# Editing a nanobody against a Parcubacteria cytotoxin

The surface covered by the nanobody consisted mainly of β-strands and their adjoining loops, with hydrophobic and aromatic side chains set among charged ones. It belonged to a cytotoxin from the Parcubacteria group, of which the sequence may represent one domain. Nothing was measured: the structures were predicted, and every judgment of binding was drawn from them.

Target sequence: MHLVVRTDDFKRALTRLPSRIRELCDRQLAILESDWRDPRLHTKKLRLRDEIYSFRITSSYRAQFYFSVENRIIVFDVDHRKDAYRKRRR

Starting nanobody (VHH) sequence: QVQLQESGGGLVQAGGSLRLSCAASGNIFSRNTVGWYRQAPGKEREFVASILGERLTHYADSVKGRFTISRDNAKNTVYLQMNSLKPEDTAVYYCAVLIIGSDEGGTLTSYWGQGTQVTVSS

Modelled complex:
Amino acid sequence: MHLVVRTDDFKRALTRLPSRIRELCDRQLAILESDWRDPRLHTKKLRLRDEIYSFRITSSYRAQFYFSVENRIIVFDVDHRKDAYRKRRR
Amino acid sequence: QVQLQESGGGLVQAGGSLRLSCAASGNIFSRNTVGWYRQAPGKEREFVASILGERLTHYADSVKGRFTISRDNAKNTVYLQMNSLKPEDTAVYYCAVLIIGSDEGGTLTSYWGQGTQVTVSS
């Protein structure tokens, strides 16, 4: 079990999403807090060597996180799958 | 063996500034989450700030806007710039790094520094 923490960048990204996606995000974040390996999340390691992970909100939206000390998960972005793929790695 | 050393603590008047440093042997900070934590006497250790890579930062609400975490890869060092210090910021400050093992389970191992005392007088 991890403490899920939402960054300010994540909160801003949420404001740009449809309200139904924001509601589903709350449900998926609760699952993430309970078990980040839960099959409903479809968790993936995004970048070899960068230790960044993504998980599913819906078929069209994914969120990104990384681990921190003291059992924390830091959720820092959420975006549409097509836009997330087109963004350059930074 | 991972070893971390904090420095930069001390006594400062309210409203003042300090910069803490966390140095490591080797370049472990570039790919691992590094955080700052603090513990005041009689209280639980609390999160202050974290950084992964160059730009993935997060801050506790109590320090947001006053503290800045950063890193210098050439020096293998992570910093905590603390501005507008308050007596409530008085604590021992610790840096920590999380290393994710390459084993099948992805074992999460934390390494902690010894801490540096920050005292803010009113």

Residues are numbered sequentially along each chain, without an antibody numbering scheme. At the start, the binder's CDRs lay over target Tyr66, Phe67 and Ser68, while its framework reached Val69, Glu70, Arg72 and Asp8. Each design was made from, and compared with, the best one so far, called the parent.

## R31P + L52G + A96F

The design R31P + L52G + A96F was far less likely to bind, by the model, and was discarded. In the parent, binder Arg31 in CDR1 paired with target Asp50 and hydrogen-bonded to the Arg49 backbone, Leu52 in CDR2 rested on Tyr66, and Ala96 in CDR3 touched Val69. The variant could not be placed reliably, so lost charge, lost packing and added bulk all remained possible causes.

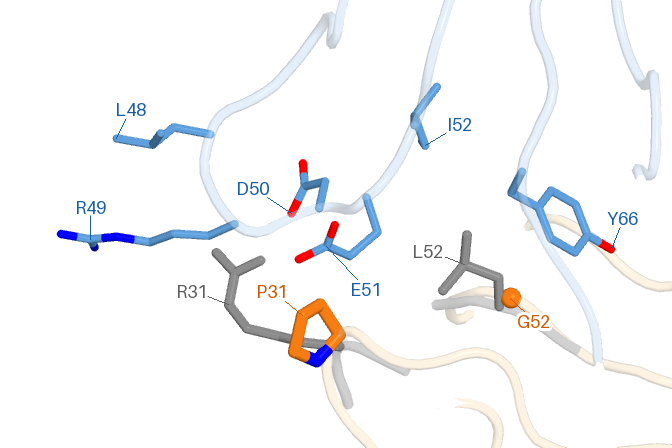
R31P and L52G, laid onto the parent's pose near target Arg49, Asp50 and Tyr66, with old side chains gray, new ones orange and target residues blue. The close-ups each come from a single predicted structure, whose polar contacts are dashed; some don't hold up in repeat predictions, and the text doesn't count them.

## S50T + I100K

S50T + I100K gave a better predicted binder, which became the parent. In CDR2, Ser50 had only grazed the target, whereas threonine packed on Tyr66 and hydrogen-bonded to Ser68, plausibly helped by its extra methyl group. In CDR3, Lys100 exchanged isoleucine's contact with target Glu51 for a hydrogen bond to Tyr53, although it approached the like-charged Lys45. Neither edit was tested alone.

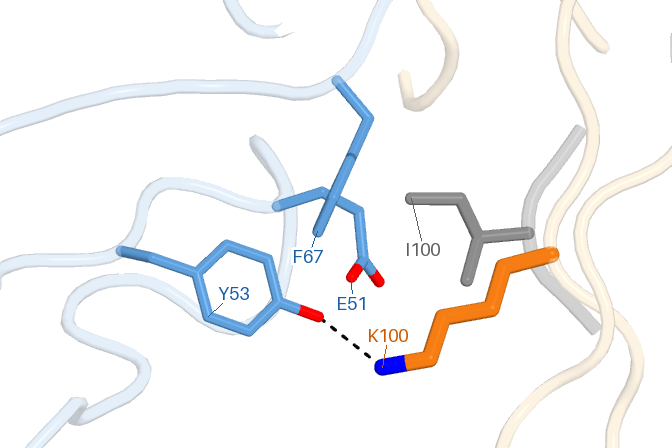
I100K beside target Glu51, Tyr53 and Phe67.

## L56Y + G105L + S110T

Predicted affinity was lower with L56Y + G105L + S110T, and the parent was retained. Tyr56 in CDR2 preserved leucine's contacts with target Ile52, Tyr66 and Phe76. In CDR3, Leu105 lost the backbone hydrogen bond that glycine had made to target Arg37. Thr110 settled against target Val69 while framework Trp112 lost its contact there, suggesting that packing had merely been traded.

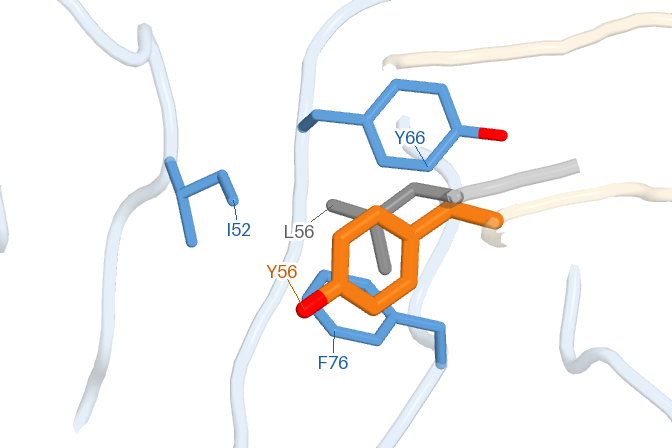
L56Y among target Ile52, Tyr66 and Phe76.

## L108M

The single edit L108M was expected to enhance affinity and was carried forward. Both leucine and methionine at this CDR3 position packed on target Phe67, so no new partner explained the gain. The flexible, unbranched methionine may simply have fitted the aromatic ring better.

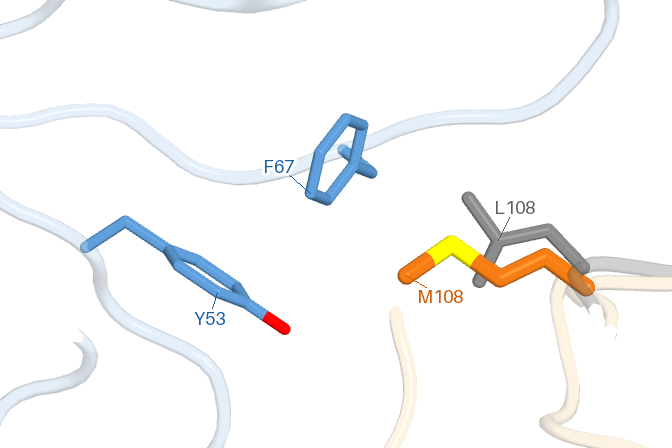
L108M near target Tyr53 and Phe67.

## R31I + L98I

With R31I + L98I, the design was a much poorer predicted binder and was dropped. Binder Arg31 by then only brushed target Asp50 and Glu51, and isoleucine placed a nonpolar group against Asp50. In CDR3, Ile98 kept leucine's contacts with target Phe67 and Ser68 and added Val69. However, framework Tyr37 lost its hydrogen bond to the Val69 backbone, and binder Thr50 and His58 left Ile74, suggesting a disturbed fit across the strands.

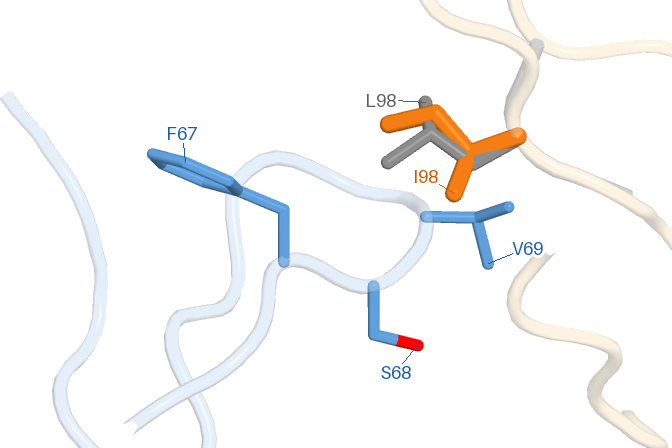
L98I against target Phe67, Ser68 and Val69.

## K100I + G101S + G105R

The CDR3 design K100I + G101S + G105R was more likely to bind, by the model, and replaced the parent. Restoring isoleucine at position 100 removed a positive charge near target Lys45 and provided packing on Phe67. Arg105 made a backbone hydrogen bond to target Arg37, which glycine had no longer maintained, while position 101 made no stable contact before or after. Relief of repulsion may have helped, but the contributions were not separated.

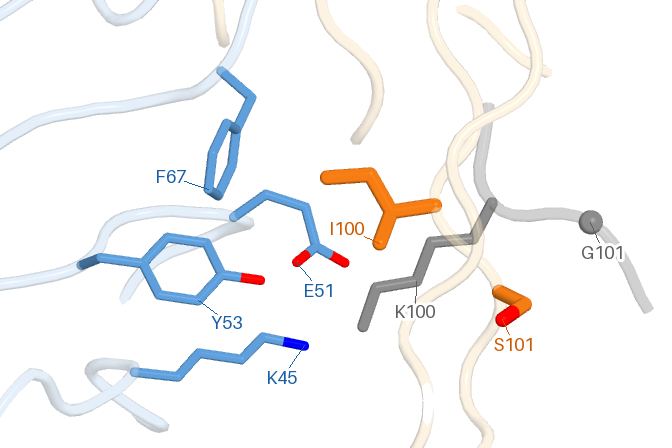
K100I and G101S near target Lys45, Glu51, Tyr53 and Phe67.

## H58M + L98N

H58M + L98N was expected to reduce affinity sharply and was not kept. The binder shifted, and position 58 in CDR2 moved from target Val5, Thr7 and Ile74 to Tyr66 and Phe76. The polar Asn98 retained target Ser68 but lost Phe67, a ring probably better served by leucine. Binder Tyr37 also lost its bond to the Val69 backbone, and binder Asp61 came close to the like-charged target Asp8.

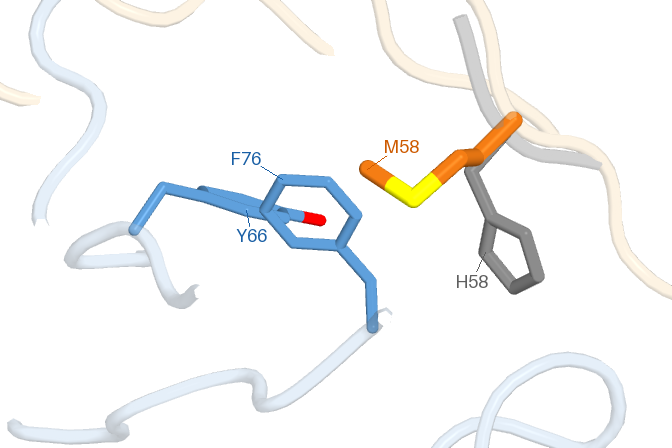
H58M near target Tyr66 and Phe76, with the old binder laid onto the new pose.

## F29L + G106D

Predicted affinity was higher for F29L + G106D, the next parent. Position 29 in CDR1 had no stable target contact with either side chain. In CDR3, Gly106 had scarcely reached target Arg37, whereas aspartate formed salt bridges with Arg37 and Lys45, hydrogen-bonded to Tyr53 and packed on Trp36. Matching an acid to this basic patch was the likelier explanation, although an indirect effect of F29L could not be excluded.

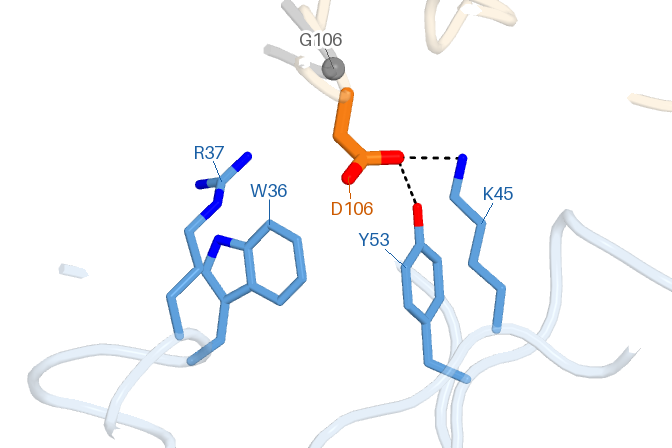
G106D among target Trp36, Arg37, Lys45 and Tyr53.

## H58E + R105Q + D106F

H58E + R105Q + D106F left predicted affinity about unchanged, so the parent stayed. Glu58 kept histidine's contacts with target Val5, Thr7 and Ile74, while Gln105 lost the backbone bond to Arg37. Phe106 gave up aspartate's salt bridges and hydrogen bond but packed on target Trp36 and Arg37. Aromatic packing may therefore have compensated for the charge pairing.

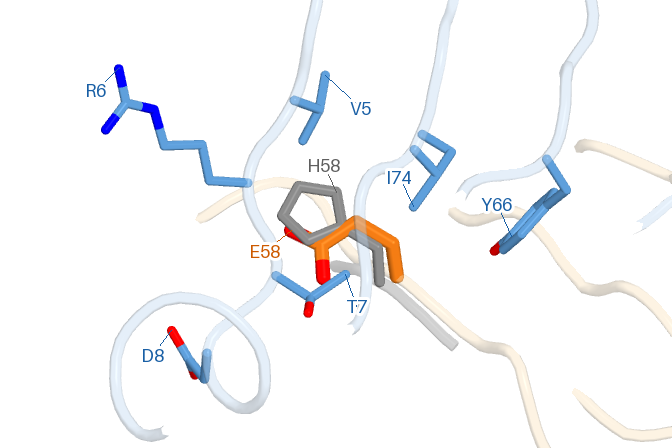
H58E near target Val5, Thr7, Asp8 and Ile74.

## L56W + L98F

The design carrying L56W + L98F was a far poorer predicted binder and was set aside. In the parent, binder Leu56 lay among target Ile52, Tyr66 and Phe76, and Leu98 lay on Phe67 and Ser68. No dependable pose emerged for the variant; either larger ring may have overfilled its site.

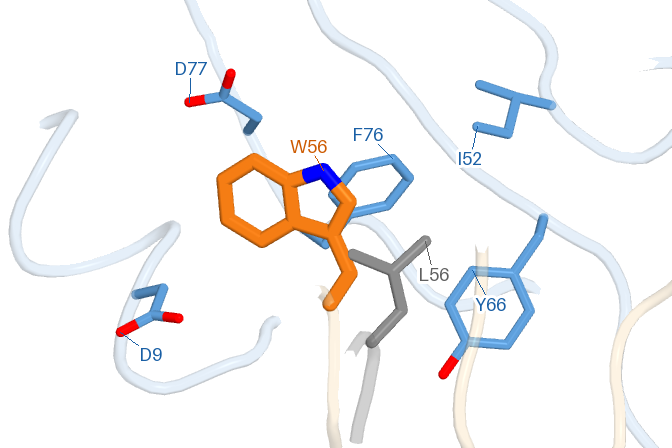
L56W near target Ile52, Tyr66 and Phe76.

## L98R + S101A

L98R + S101A lowered predicted affinity and was not adopted. Arg98 hydrogen-bonded to the backbone of target Ser68 and reached Val69, but left Phe67, while binder Tyr37 lost a hydrogen bond to target Arg72. Position 101 remained at the fringe of target Lys45. The new polar bond apparently did not repay the lost contacts.

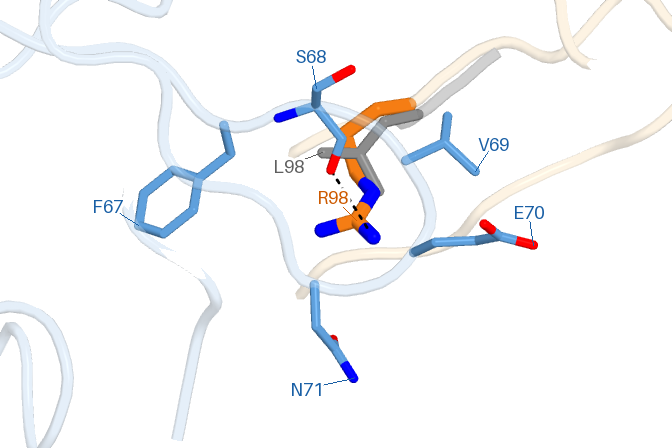
L98R beside target Phe67, Ser68 and Val69.

## S101A + D103L

After S101A + D103L, the binder was less likely to bind, by the model, and the parent stood. Both CDR3 positions had only skirted target Lys45. Ala101 made no lasting contact, whereas Leu103 packed on target Trp36 and Tyr53 and bonded through its backbone to Arg37. It seemed to displace its neighbours: binder Arg105 lost its bond to Arg37, and Asp106 its bonds to Lys45 and Tyr53.

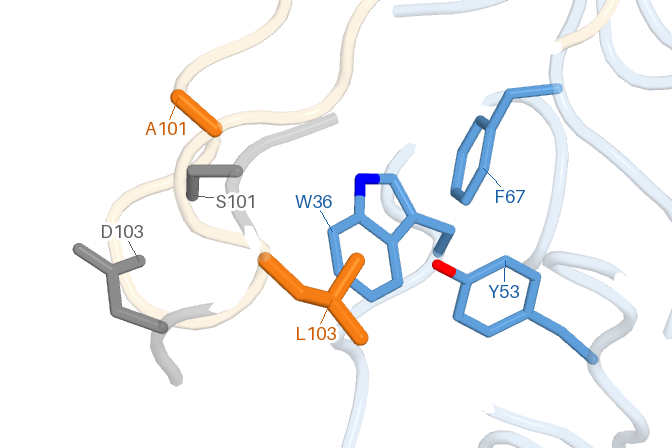
D103L and S101A near target Trp36, Tyr53 and Phe67, with the old binder laid onto the new pose.

## L52E + M108W

Predicted affinity fell steeply with L52E + M108W, and neither edit was kept. Binder Leu52 had packed on target Glu51 and Tyr66, and Met108 on Trp36 and Phe67. The variant's pose was too uncertain to interpret, but an acid beside Glu51 or a bulky indole between two rings could each have been unfavourable.

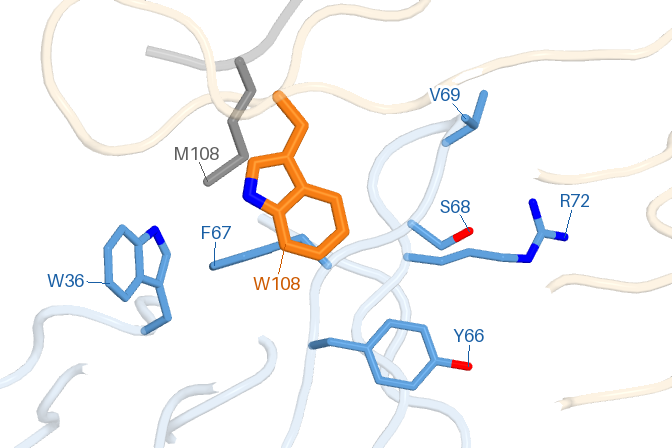
M108W, laid onto the parent's pose near target Trp36 and Phe67.

## R31H + I51V + S110Y

R31H + I51V + S110Y produced a poorer predicted binder, leaving the parent in place. Binder positions 31 and 51 touched the target only marginally before and after. Tyr110 in CDR3 packed on target Val69, which serine had just grazed, and hydrogen-bonded to Asn71. These added contacts did not explain the decline.

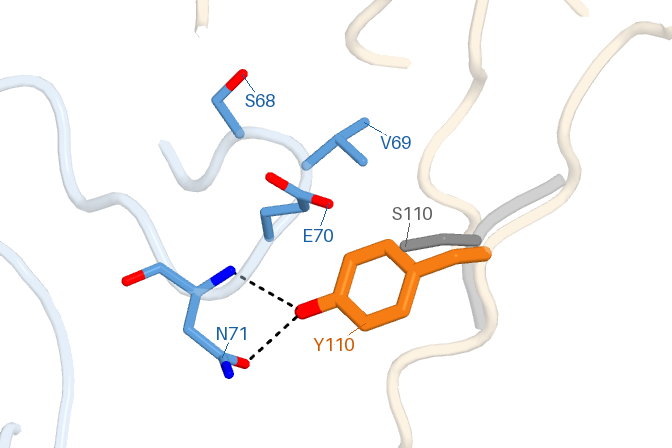
S110Y beside target Val69, Glu70 and Asn71.

## L98Y

On its own, L98Y was expected to reduce affinity greatly, and leucine was retained. Tyrosine still packed on target Phe67 and Ser68 and extended to Val69, but binder Asp106 lost its bonds to Lys45 and Tyr53. The larger ring may have altered how the rest of CDR3 sat on the target.

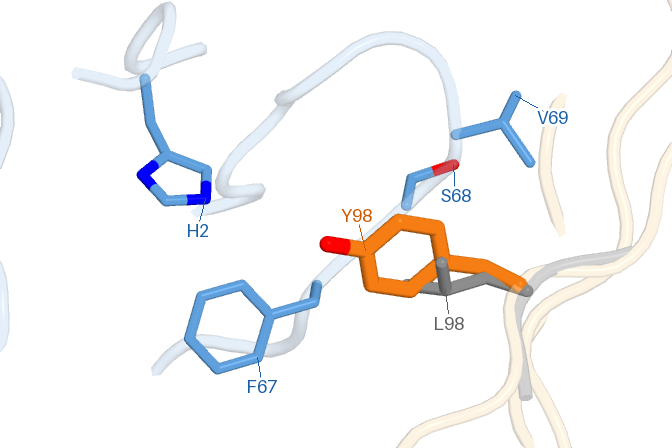
L98Y against target Phe67, Ser68 and Val69.

## T50S + D106R + M108K

The combination T50S + D106R + M108K was much less likely to bind, by the model, and was discarded. Ser50 hydrogen-bonded to target Tyr66 but lost threonine's packing and its bond to Ser68. Arg106 kept only target Trp36, and Lys108 only Phe67, so two positive charges were added near a basic patch, probably unfavourably. Binder Tyr37 also lost its bonds to target Val69 and Arg72.

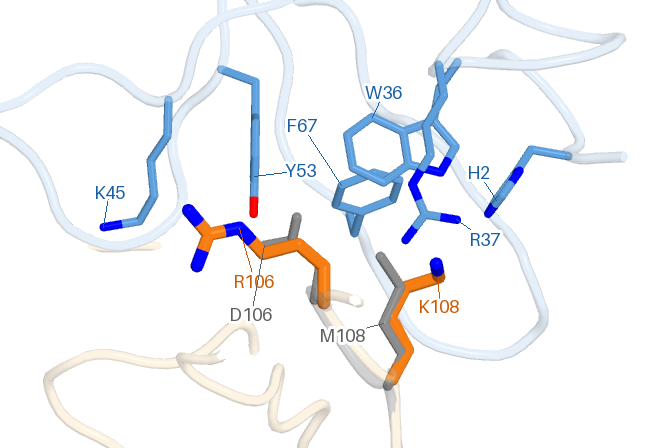
D106R and M108K near target Trp36, Arg37, Lys45 and Phe67.

## L56I + D103T

For L56I + D103T, predicted affinity was far lower, and the parent was kept. Ile56 retained the packing on target Ile52, Tyr66 and Phe76 but lost the backbone hydrogen bond to Tyr66, perhaps because β-branching constrained the main chain. Thr103 lost a marginal contact with target Lys45, and binder Tyr37 lost its bond to Arg72.

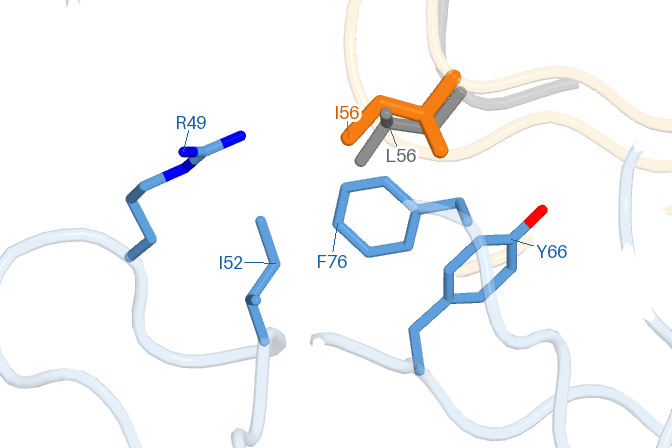
L56I among target Ile52, Tyr66 and Phe76.

## The resulting design and the target's preferences

The best design carried F29L + S50T + G101S + G105R + G106D + L108M. It was a far better predicted binder than the start, and its interface was modelled with confidence.

Final nanobody sequence: QVQLQESGGGLVQAGGSLRLSCAASGNILSRNTVGWYRQAPGKEREFVATILGERLTHYADSVKGRFTISRDNAKNTVYLQMNSLKPEDTAVYYCAVLIISSDERDTMTSYWGQGTQVTVSS

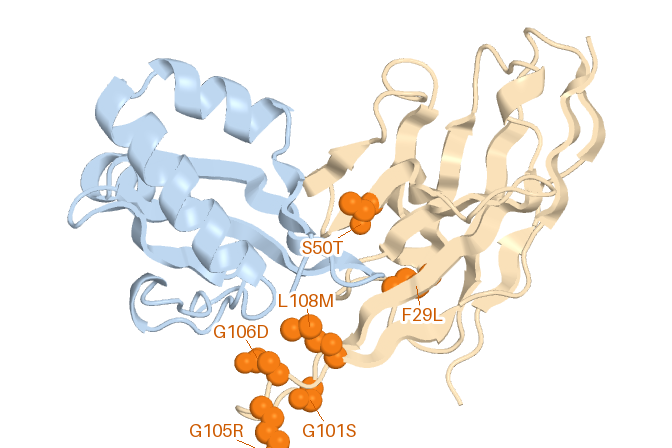
The final complex, with the target pale blue, the binder pale orange and side chains that differ from the start as orange spheres.

The predictions favoured moderately sized hydrophobic side chains around target Phe67: binder Leu98, Ile100 and Met108. Methionine at 108 was the only gain traced to a single edit, and every design that replaced Leu98 fared worse, although only tyrosine was tested alone. Around target Tyr66, the favoured designs had Leu52, Leu56 with its backbone hydrogen bond, and Thr50, which also bonded to Ser68.

At the target's Trp36, Arg37 and Lys45 patch, the predictions favoured aspartate at binder position 106, with phenylalanine apparently tolerated. Binder Thr33 and Tyr37 bonded to the backbone of target Phe67 and Val69, while the framework's Arg45 and Lys64 paired with target Glu70 and Asp8. The model's preferences argued against large rings at binder positions 56 and 98, positive side chains near target Lys45, and new contacts gained at the expense of existing hydrogen bonds.